A leucine that follows two glycines in a loop is the most distinctive residue of this site on an ATP-dependent DNA ligase from Agromyces. The sequence shown may be just one domain of the protein.

Target: MDVFVSRSGGLAGLRLVWHVHVDEQPDRDDWYLLIRQVPWEQVPPVPPEPDRYVYRIRCEPHEATLAERQLTGPWRRLVDRVQETSEPERARPANGSDRGLKRPATPPGRDA

Starting minibinder, 89 residues: SEVEELAYYLSEEEIKEMVKKAAKSETKMRMLKREVKDLIKNIDLMPDFFADVMKYAKELAHLNPKLLKIYKEMEKGYKKYLIRKKANQ

Predicted complex (target, then binder):
Amino acid sequence: MDVFVSRSGGLAGLRLVWHVHVDEQPDRDDWYLLIRQVPWEQVPPVPPEPDRYVYRIRCEPHEATLAERQLTGPWRRLVDRVQETSEPERARPANGSDRGLKRPATPPGRDA
Amino acid sequence: SEVEELAYYLSEEEIKEMVKKAAKSETKMRMLKREVKDLIKNIDLMPDFFADVMKYAKELAHLNPKLLKIYKEMEKGYKKYLIRKKANQ
Repeated sequence: MDVFVSRSGGLAGLRLVWHVHVDEQPDRDDWYLLIRQVPWEQVPPVPPEPDRYVYRIRCEPHEATLAERQLTGPWRRLVDRVQETSEPERARPANGSDRGLKRPATPPGRDA
Repeated sequence: SEVEELAYYLSEEEIKEMVKKAAKSETKMRMLKREVKDLIKNIDLMPDFFADVMKYAKELAHLNPKLLKIYKEMEKGYKKYLIRKKANQ
């Protein structure tokens, strides 16, 4: 079981991804309980908020997108736990360059 | 990972504009400070983007002295990154 948390938006438009392999965690039973407490079927609408973070939380088959202000209760506990347990990752350019990242022609992380 | 291709990077010109906007707004400056703390922790993921933000924080520091503070923090992190990268060669 894998949990992904991506954070996007903000002023810079950066996207960072945290990833936890739950079955590799010594406290995996606590993780299973935490994930079960998340109301995956009750995802509120995401209002546009400029310069604020937007979170996308994915745990197959579940996925939810929340504004930072909506990240409360079990959502907040899950995201905090993931961020405490892992270091963020970011996509590297497909060309294999080590010059860092440049702006792609891809759209922002929306439901498109 | 397959999810990361939705990641979105600012062009150098967009980075300059973002830093300039932060110089003019306390809300945006507070957000930039949050983002810079994350960038310093994660320099290895995006060293060229980091360098561009640091460049414009220095270049636009005359607009807001808080940008000079940001530049100096970033410069310390960047020097440590360069030393670390060299040691891993």

Every structure and effect here is computed, not measured, and comes from comparing predicted interfaces. Each mutant is made from the running best binder and judged against it.

What do L10A, in a binder loop, and R34E, in helix 2, do to the starting design?

Together they are predicted to be harmful. One trims a hydrophobic side chain and the other reverses a charge, but neither design is placed reliably on the target, so contacts cannot explain the result.

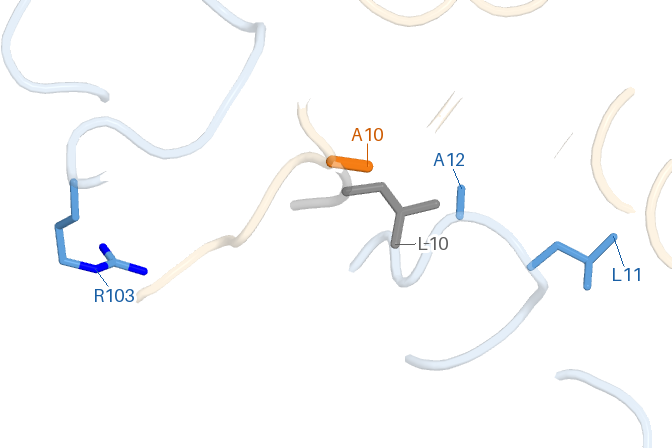
L10A with target Leu11, Ala12 and Arg103, showing the old side chain in gray, the new in orange and target residues in blue. Throughout, dashed lines are the polar contacts of just the one model drawn; the text follows the consensus of the predictions, so the two can differ.

How does the loop substitution Y9L fare?

It is predicted to be harmless, without being a gain. The binder has no dependable position with either the aromatic ring or the leucine, and the starting design remains the running best.

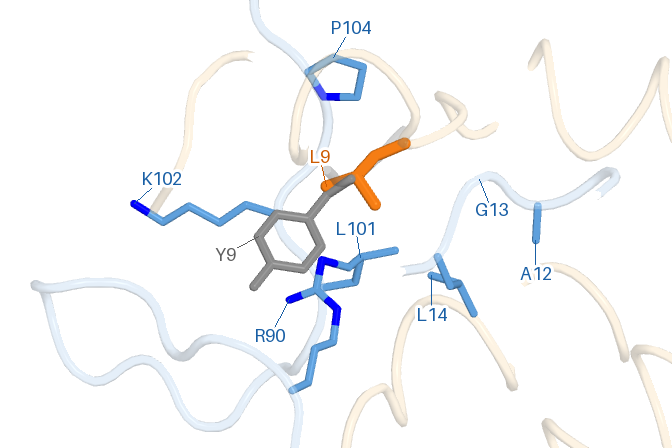
Y9L with target Gly13, Leu14 and Arg90.

What follows from M46F, in the loop before helix 3?

This mutant is far more likely to bind, by the model, and becomes the running best. A well-defined complex appears, with Phe46 resting against target Leu14, Leu16 and Arg90. A broad, rigid ring probably fits this patch of leucines and arginine better than flexible methionine does.

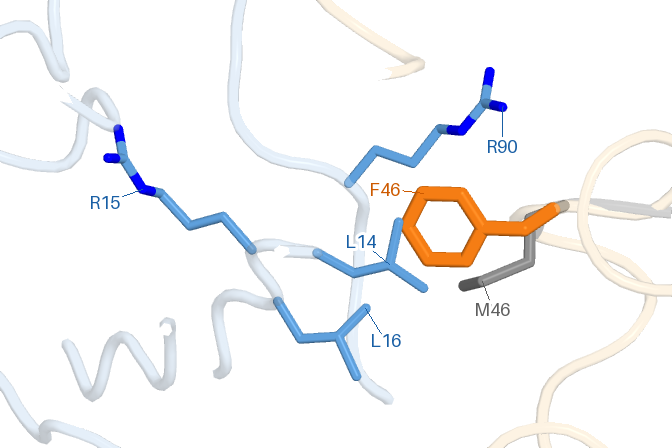
M46F with target Leu14, Leu16 and Arg90, the old binder overlaid on the new pose.

What does F46V do at the same position?

It is predicted to be harmful. Val46 still meets target Leu14 and Arg90 but misses Leu16, and as the binder shifts, its Leu32 leaves target Leu11. Valine seems too short to span the patch, so Phe46 stays.

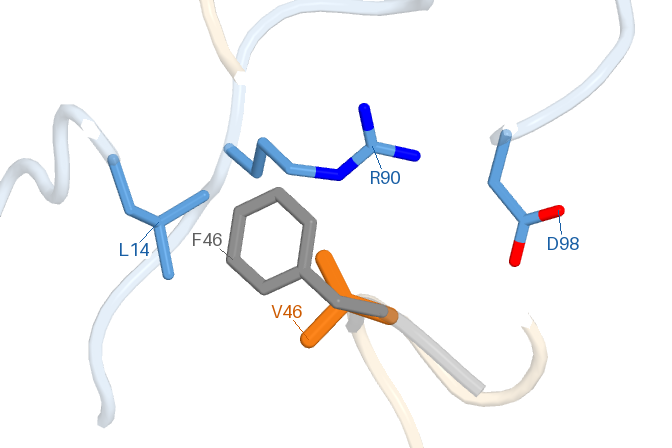
F46V with target Leu14 and Arg90, the binders overlaid.

How do E14W in helix 1 and R34Y in helix 2 work together?

By the model, they make binding less likely. Trp14 lies against target Ala12 and Pro107, where glutamate only grazes Pro107. Tyr34 avoids the like charge of target Arg52, but exchanges a salt bridge to target Glu68 for a hydrogen bond and packing. Losing that charge pair may matter, though the binder also moves and the two effects cannot be separated.

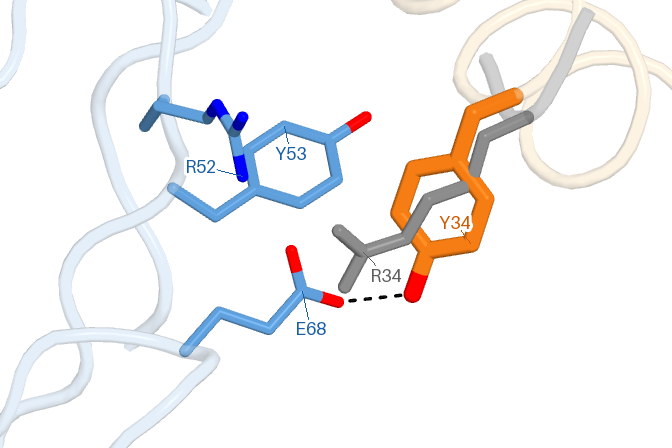
R34Y with target Arg52, Tyr53 and Glu68.

What happens with N42V, in the loop after helix 2?

The substitution is predicted to be harmful. Asn42 brushes target Pro88, whereas valine finds no lasting partner in the shifted complex. So faint a contact explains little.

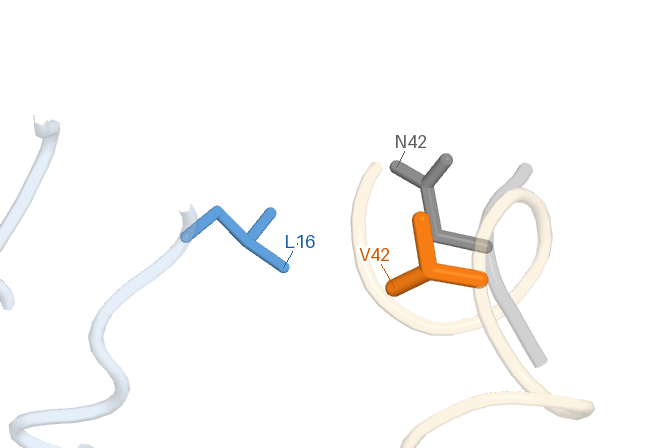
N42V with target Leu16, the binders overlaid.

And S11A, just before helix 1?

This mutant is less likely to bind, by the model. Ser11 sits against target Gly109; alanine loses that contact, and the binder moves. The hydroxyl may help shape the binder's loop.

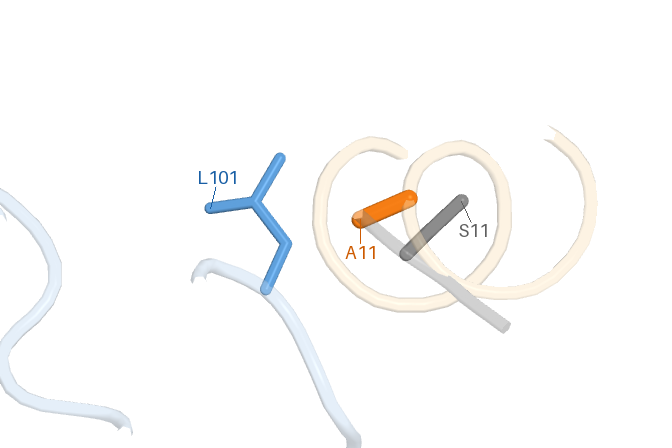
S11A with target Leu101, the binders overlaid.

What is the effect of M31Q in helix 2?

It is predicted to be helpful and joins Phe46 in the running best. Gln31 keeps methionine's contacts with target Leu11 and Asp51, although both it and binder Arg34 come away from target Tyr53. The new placement also brings binder Leu39 onto target Leu14. That packing, or a polar amide's better fit beside aspartate, could account for the gain.

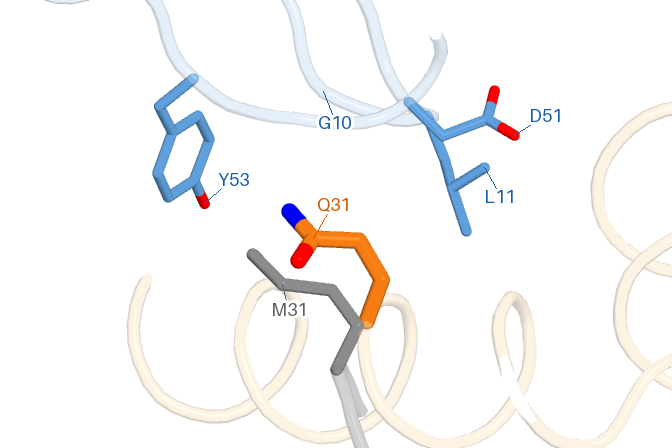
M31Q with target Leu11, Asp51 and Tyr53.

What if Y9L is now paired with D52K in helix 3?

The pair is predicted to be harmless, and the running best is unchanged. Tyr9 lies against target Leu14 and Arg90 and hydrogen-bonds to the backbone of target Ala91; leucine only skims the first two. Binder Leu6 also leaves target Ala94, while neither residue at position 52 holds a contact. The contacts do not explain why these losses are tolerated.

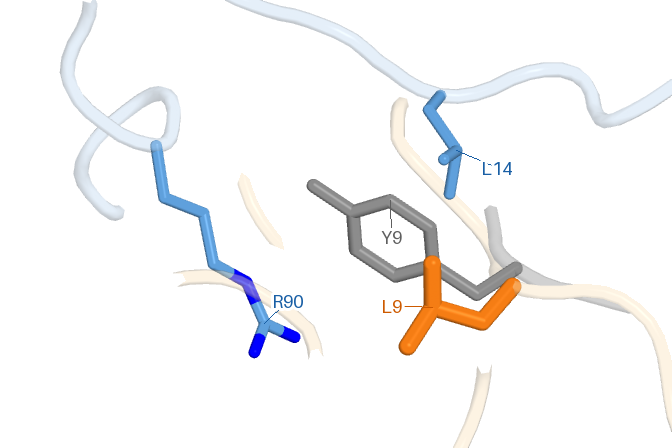
Y9L with target Leu14 and Arg90, the binders overlaid.

How does helix 2 respond to D38S?

Binding becomes less likely, by the model. Asp38's salt bridge with target Arg7 gives way to a hydrogen bond, and binder Leu6 and Leu39 slip off target Ala94 and Leu14, respectively. A neutral hydroxyl is probably a poorer partner for arginine than a carboxylate is.

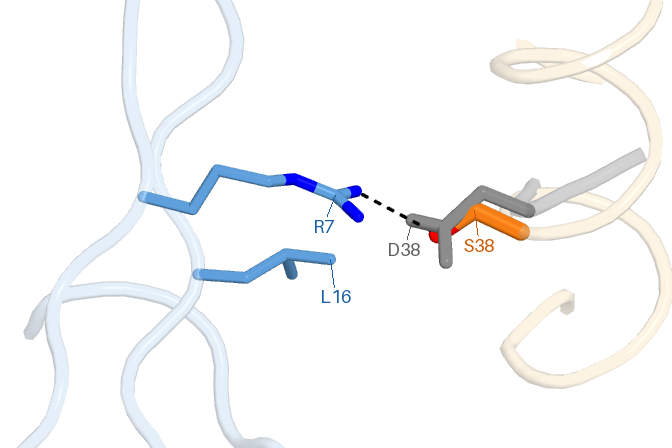
D38S with target Arg7 and Leu16.

What comes of I43P, in the loop after helix 2?

It is predicted to be very harmful, though neither residue steadily touches the target. The interface rearranges: among other changes, binder Leu6 leaves target Ala94, and binder Glu35 loses target Gly10 while gaining a hydrogen bond to target Tyr53. Proline restricts the backbone and may distort the loop carrying Phe46.

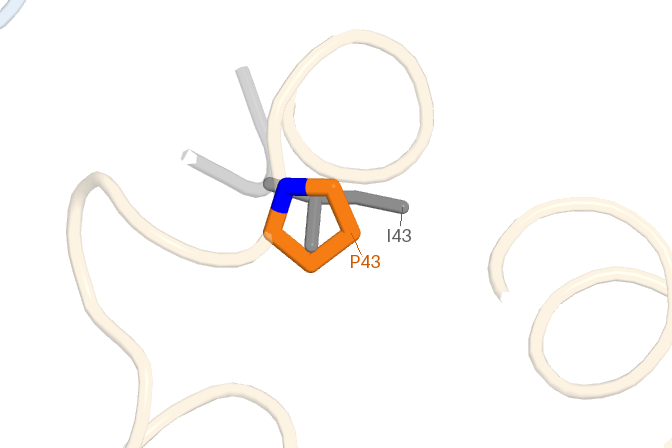
I43P with the binders overlaid and no target residue near enough to draw.

Back in helix 2, what does D38W do?

By the model, this mutant is far less likely to bind. The salt bridge to target Arg7 is gone, and the binder can no longer be placed with confidence. Like serine, tryptophan lacks the charge, and its bulk probably adds a problem of fit.

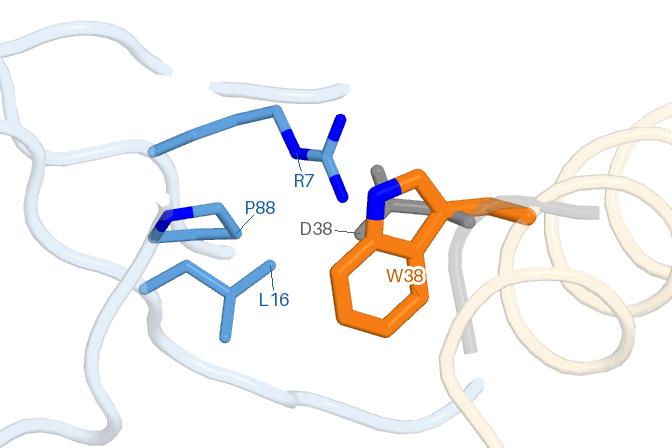
D38W with target Arg7, Leu16 and Pro88.

How does Y8D, in the binder's opening loop, compare?

It is predicted to be harmless but is not carried forward. Tyr8 rests on target Ala94, while aspartate only grazes target Gly13, and binder Leu6 and Leu39 lose packing contacts. The ring appears dispensable, although the contacts do not show why.

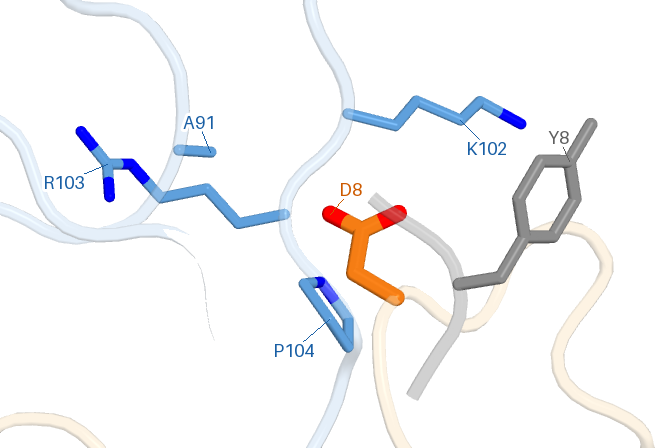
Y8D with target Ala91, Lys102 and Arg103, the binders overlaid.

What results from E35D in helix 2 together with N42Y in the following loop?

The pair is predicted to be helpful, and both enter the running best. The shorter Asp35 keeps glutamate's hydrogen bonds to the backbone of target Leu11 and Ala12, and now hydrogen-bonds to target Tyr53, as does binder Gln31. Tyr42 settles against target Leu16 and Pro88, which asparagine hardly reaches. Either the added polar bonds or the ring, which extends farther than valine, could be responsible; neither substitution is tested alone.

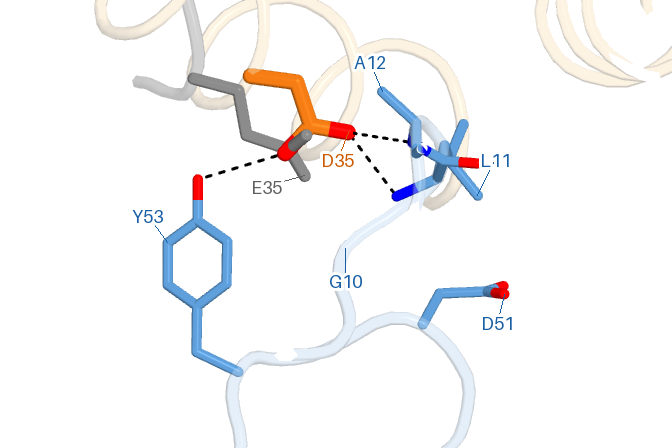
E35D with target Leu11, Ala12 and Tyr53.

What about E12Q, in helix 1?

It is predicted to be very harmful. Glu12 only brushes target Lys102, and glutamine has no steady partner. The binder shifts, pulling its Glu5 away from target Ser6 and Val17. The negative charge may help orient the binder, but the local contact hardly explains so large an effect.

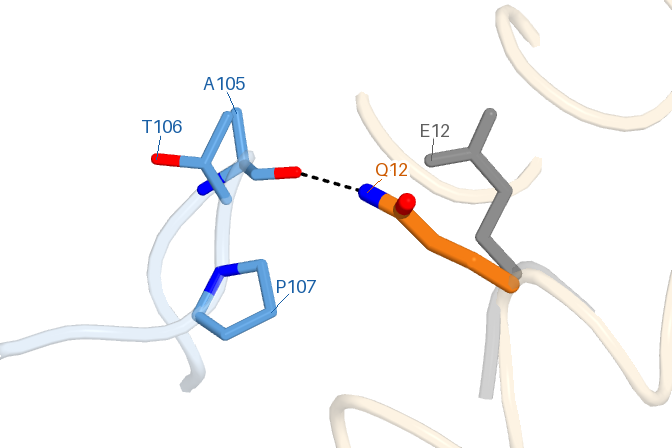
E12Q with target Ala105, Thr106 and Pro107, the binders overlaid.

Where does Y9T, in the opening loop, lead?

Binding is far less likely, by the model. In the running best, Tyr9 nestles against target Leu14, Ala91 and Pro93 and hydrogen-bonds to the backbone of target Arg15 and Ala91. Threonine trades all this for contact with target Leu101, and neighboring binder residues lose contacts too. Since leucine is tolerated in earlier designs, hydrophobic bulk may matter more than the hydrogen bonds.

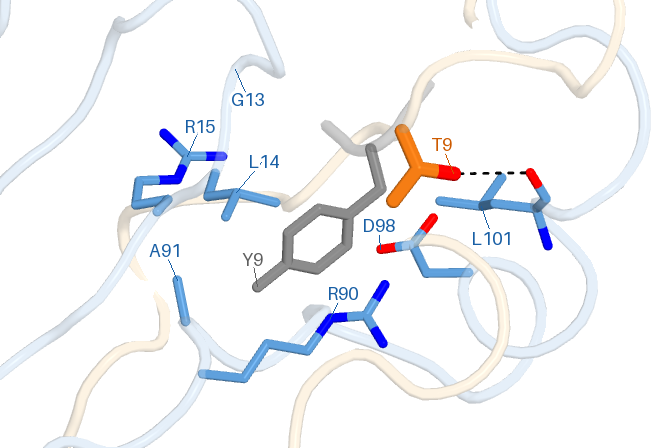
Y9T with target Leu14, Arg15, Ala91 and Leu101.

What does A7E do in the same loop?

The substitution is predicted to be very harmful. Ala7 lies against target Arg15 and pairs its backbone with those of target Arg92 and Ala94. Glutamate instead forms a salt bridge with target Arg90, while binder Glu5 loses its bonds to target Ser6 and Arg15. A small side chain probably lets the backbones approach, which the new charge pair cannot make up for.

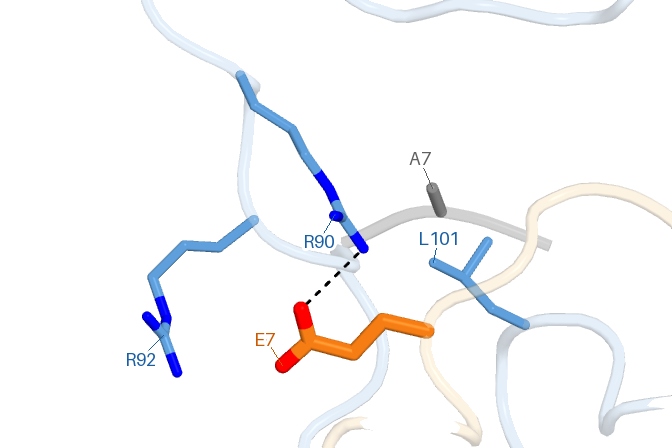
A7E with target Arg90 and Arg92, the binders overlaid.

How does D35S in helix 2 turn out?

This mutant is far less likely to bind, by the model. Serine keeps the hydrogen bond to target Leu11 but drops those to target Ala12 and Tyr53. Binder Asp38 gains a bond to that tyrosine as binder Gln31 loses one, and binder Tyr78 leaves target Pro108. A carboxylate, whether aspartate's or glutamate's, seems better able to hold adjacent backbone groups at once.

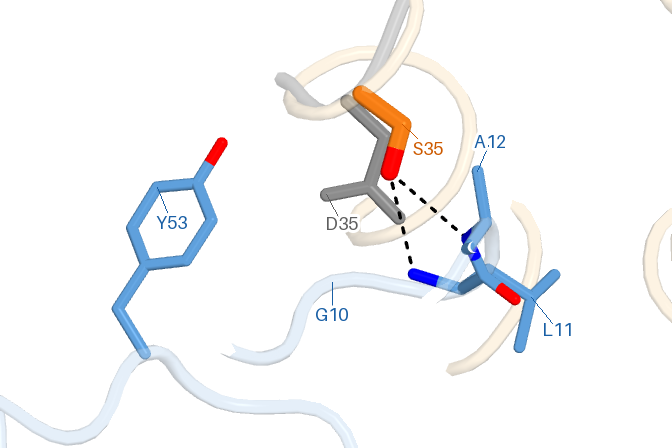
D35S with target Leu11, Ala12 and Tyr53.

The overall best carries M31Q, E35D, N42Y and M46F. It has a confidently predicted interface and, by the model, is far more likely to bind than the starting design.

Final design: SEVEELAYYLSEEEIKEMVKKAAKSETKMRQLKRDVKDLIKYIDLFPDFFADVMKYAKELAHLNPKLLKIYKEMEKGYKKYLIRKKANQ

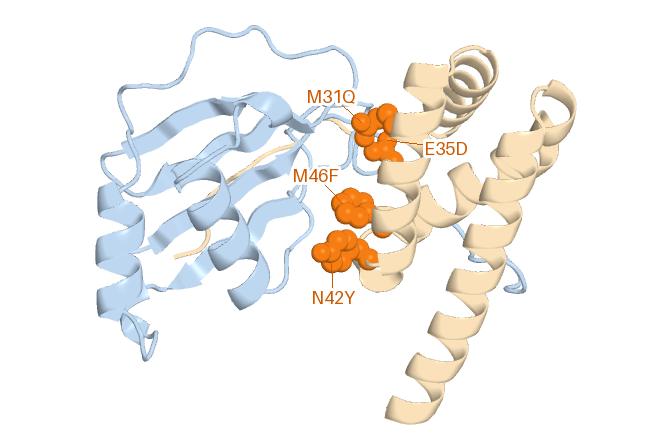
The final complex, with the target in pale blue, the binder in pale orange and the substituted side chains as orange spheres.

For this target, the predictions favor an aromatic ring at binder position 46 to cover target Leu14, Leu16 and Arg90. They favor carboxylates at position 35, facing the backbone of target Leu11 and Ala12, and at position 38, facing target Arg7. Glutamine suits position 31, and tyrosine suits 42, at least alongside Asp35. In the binder's opening stretch they favor a small residue at 7, a large hydrophobic one at 9, serine at 11 and glutamate at 12. They argue against neutralizing these acids, putting proline at 43, or placing short branched side chains at 9, 42 or 46.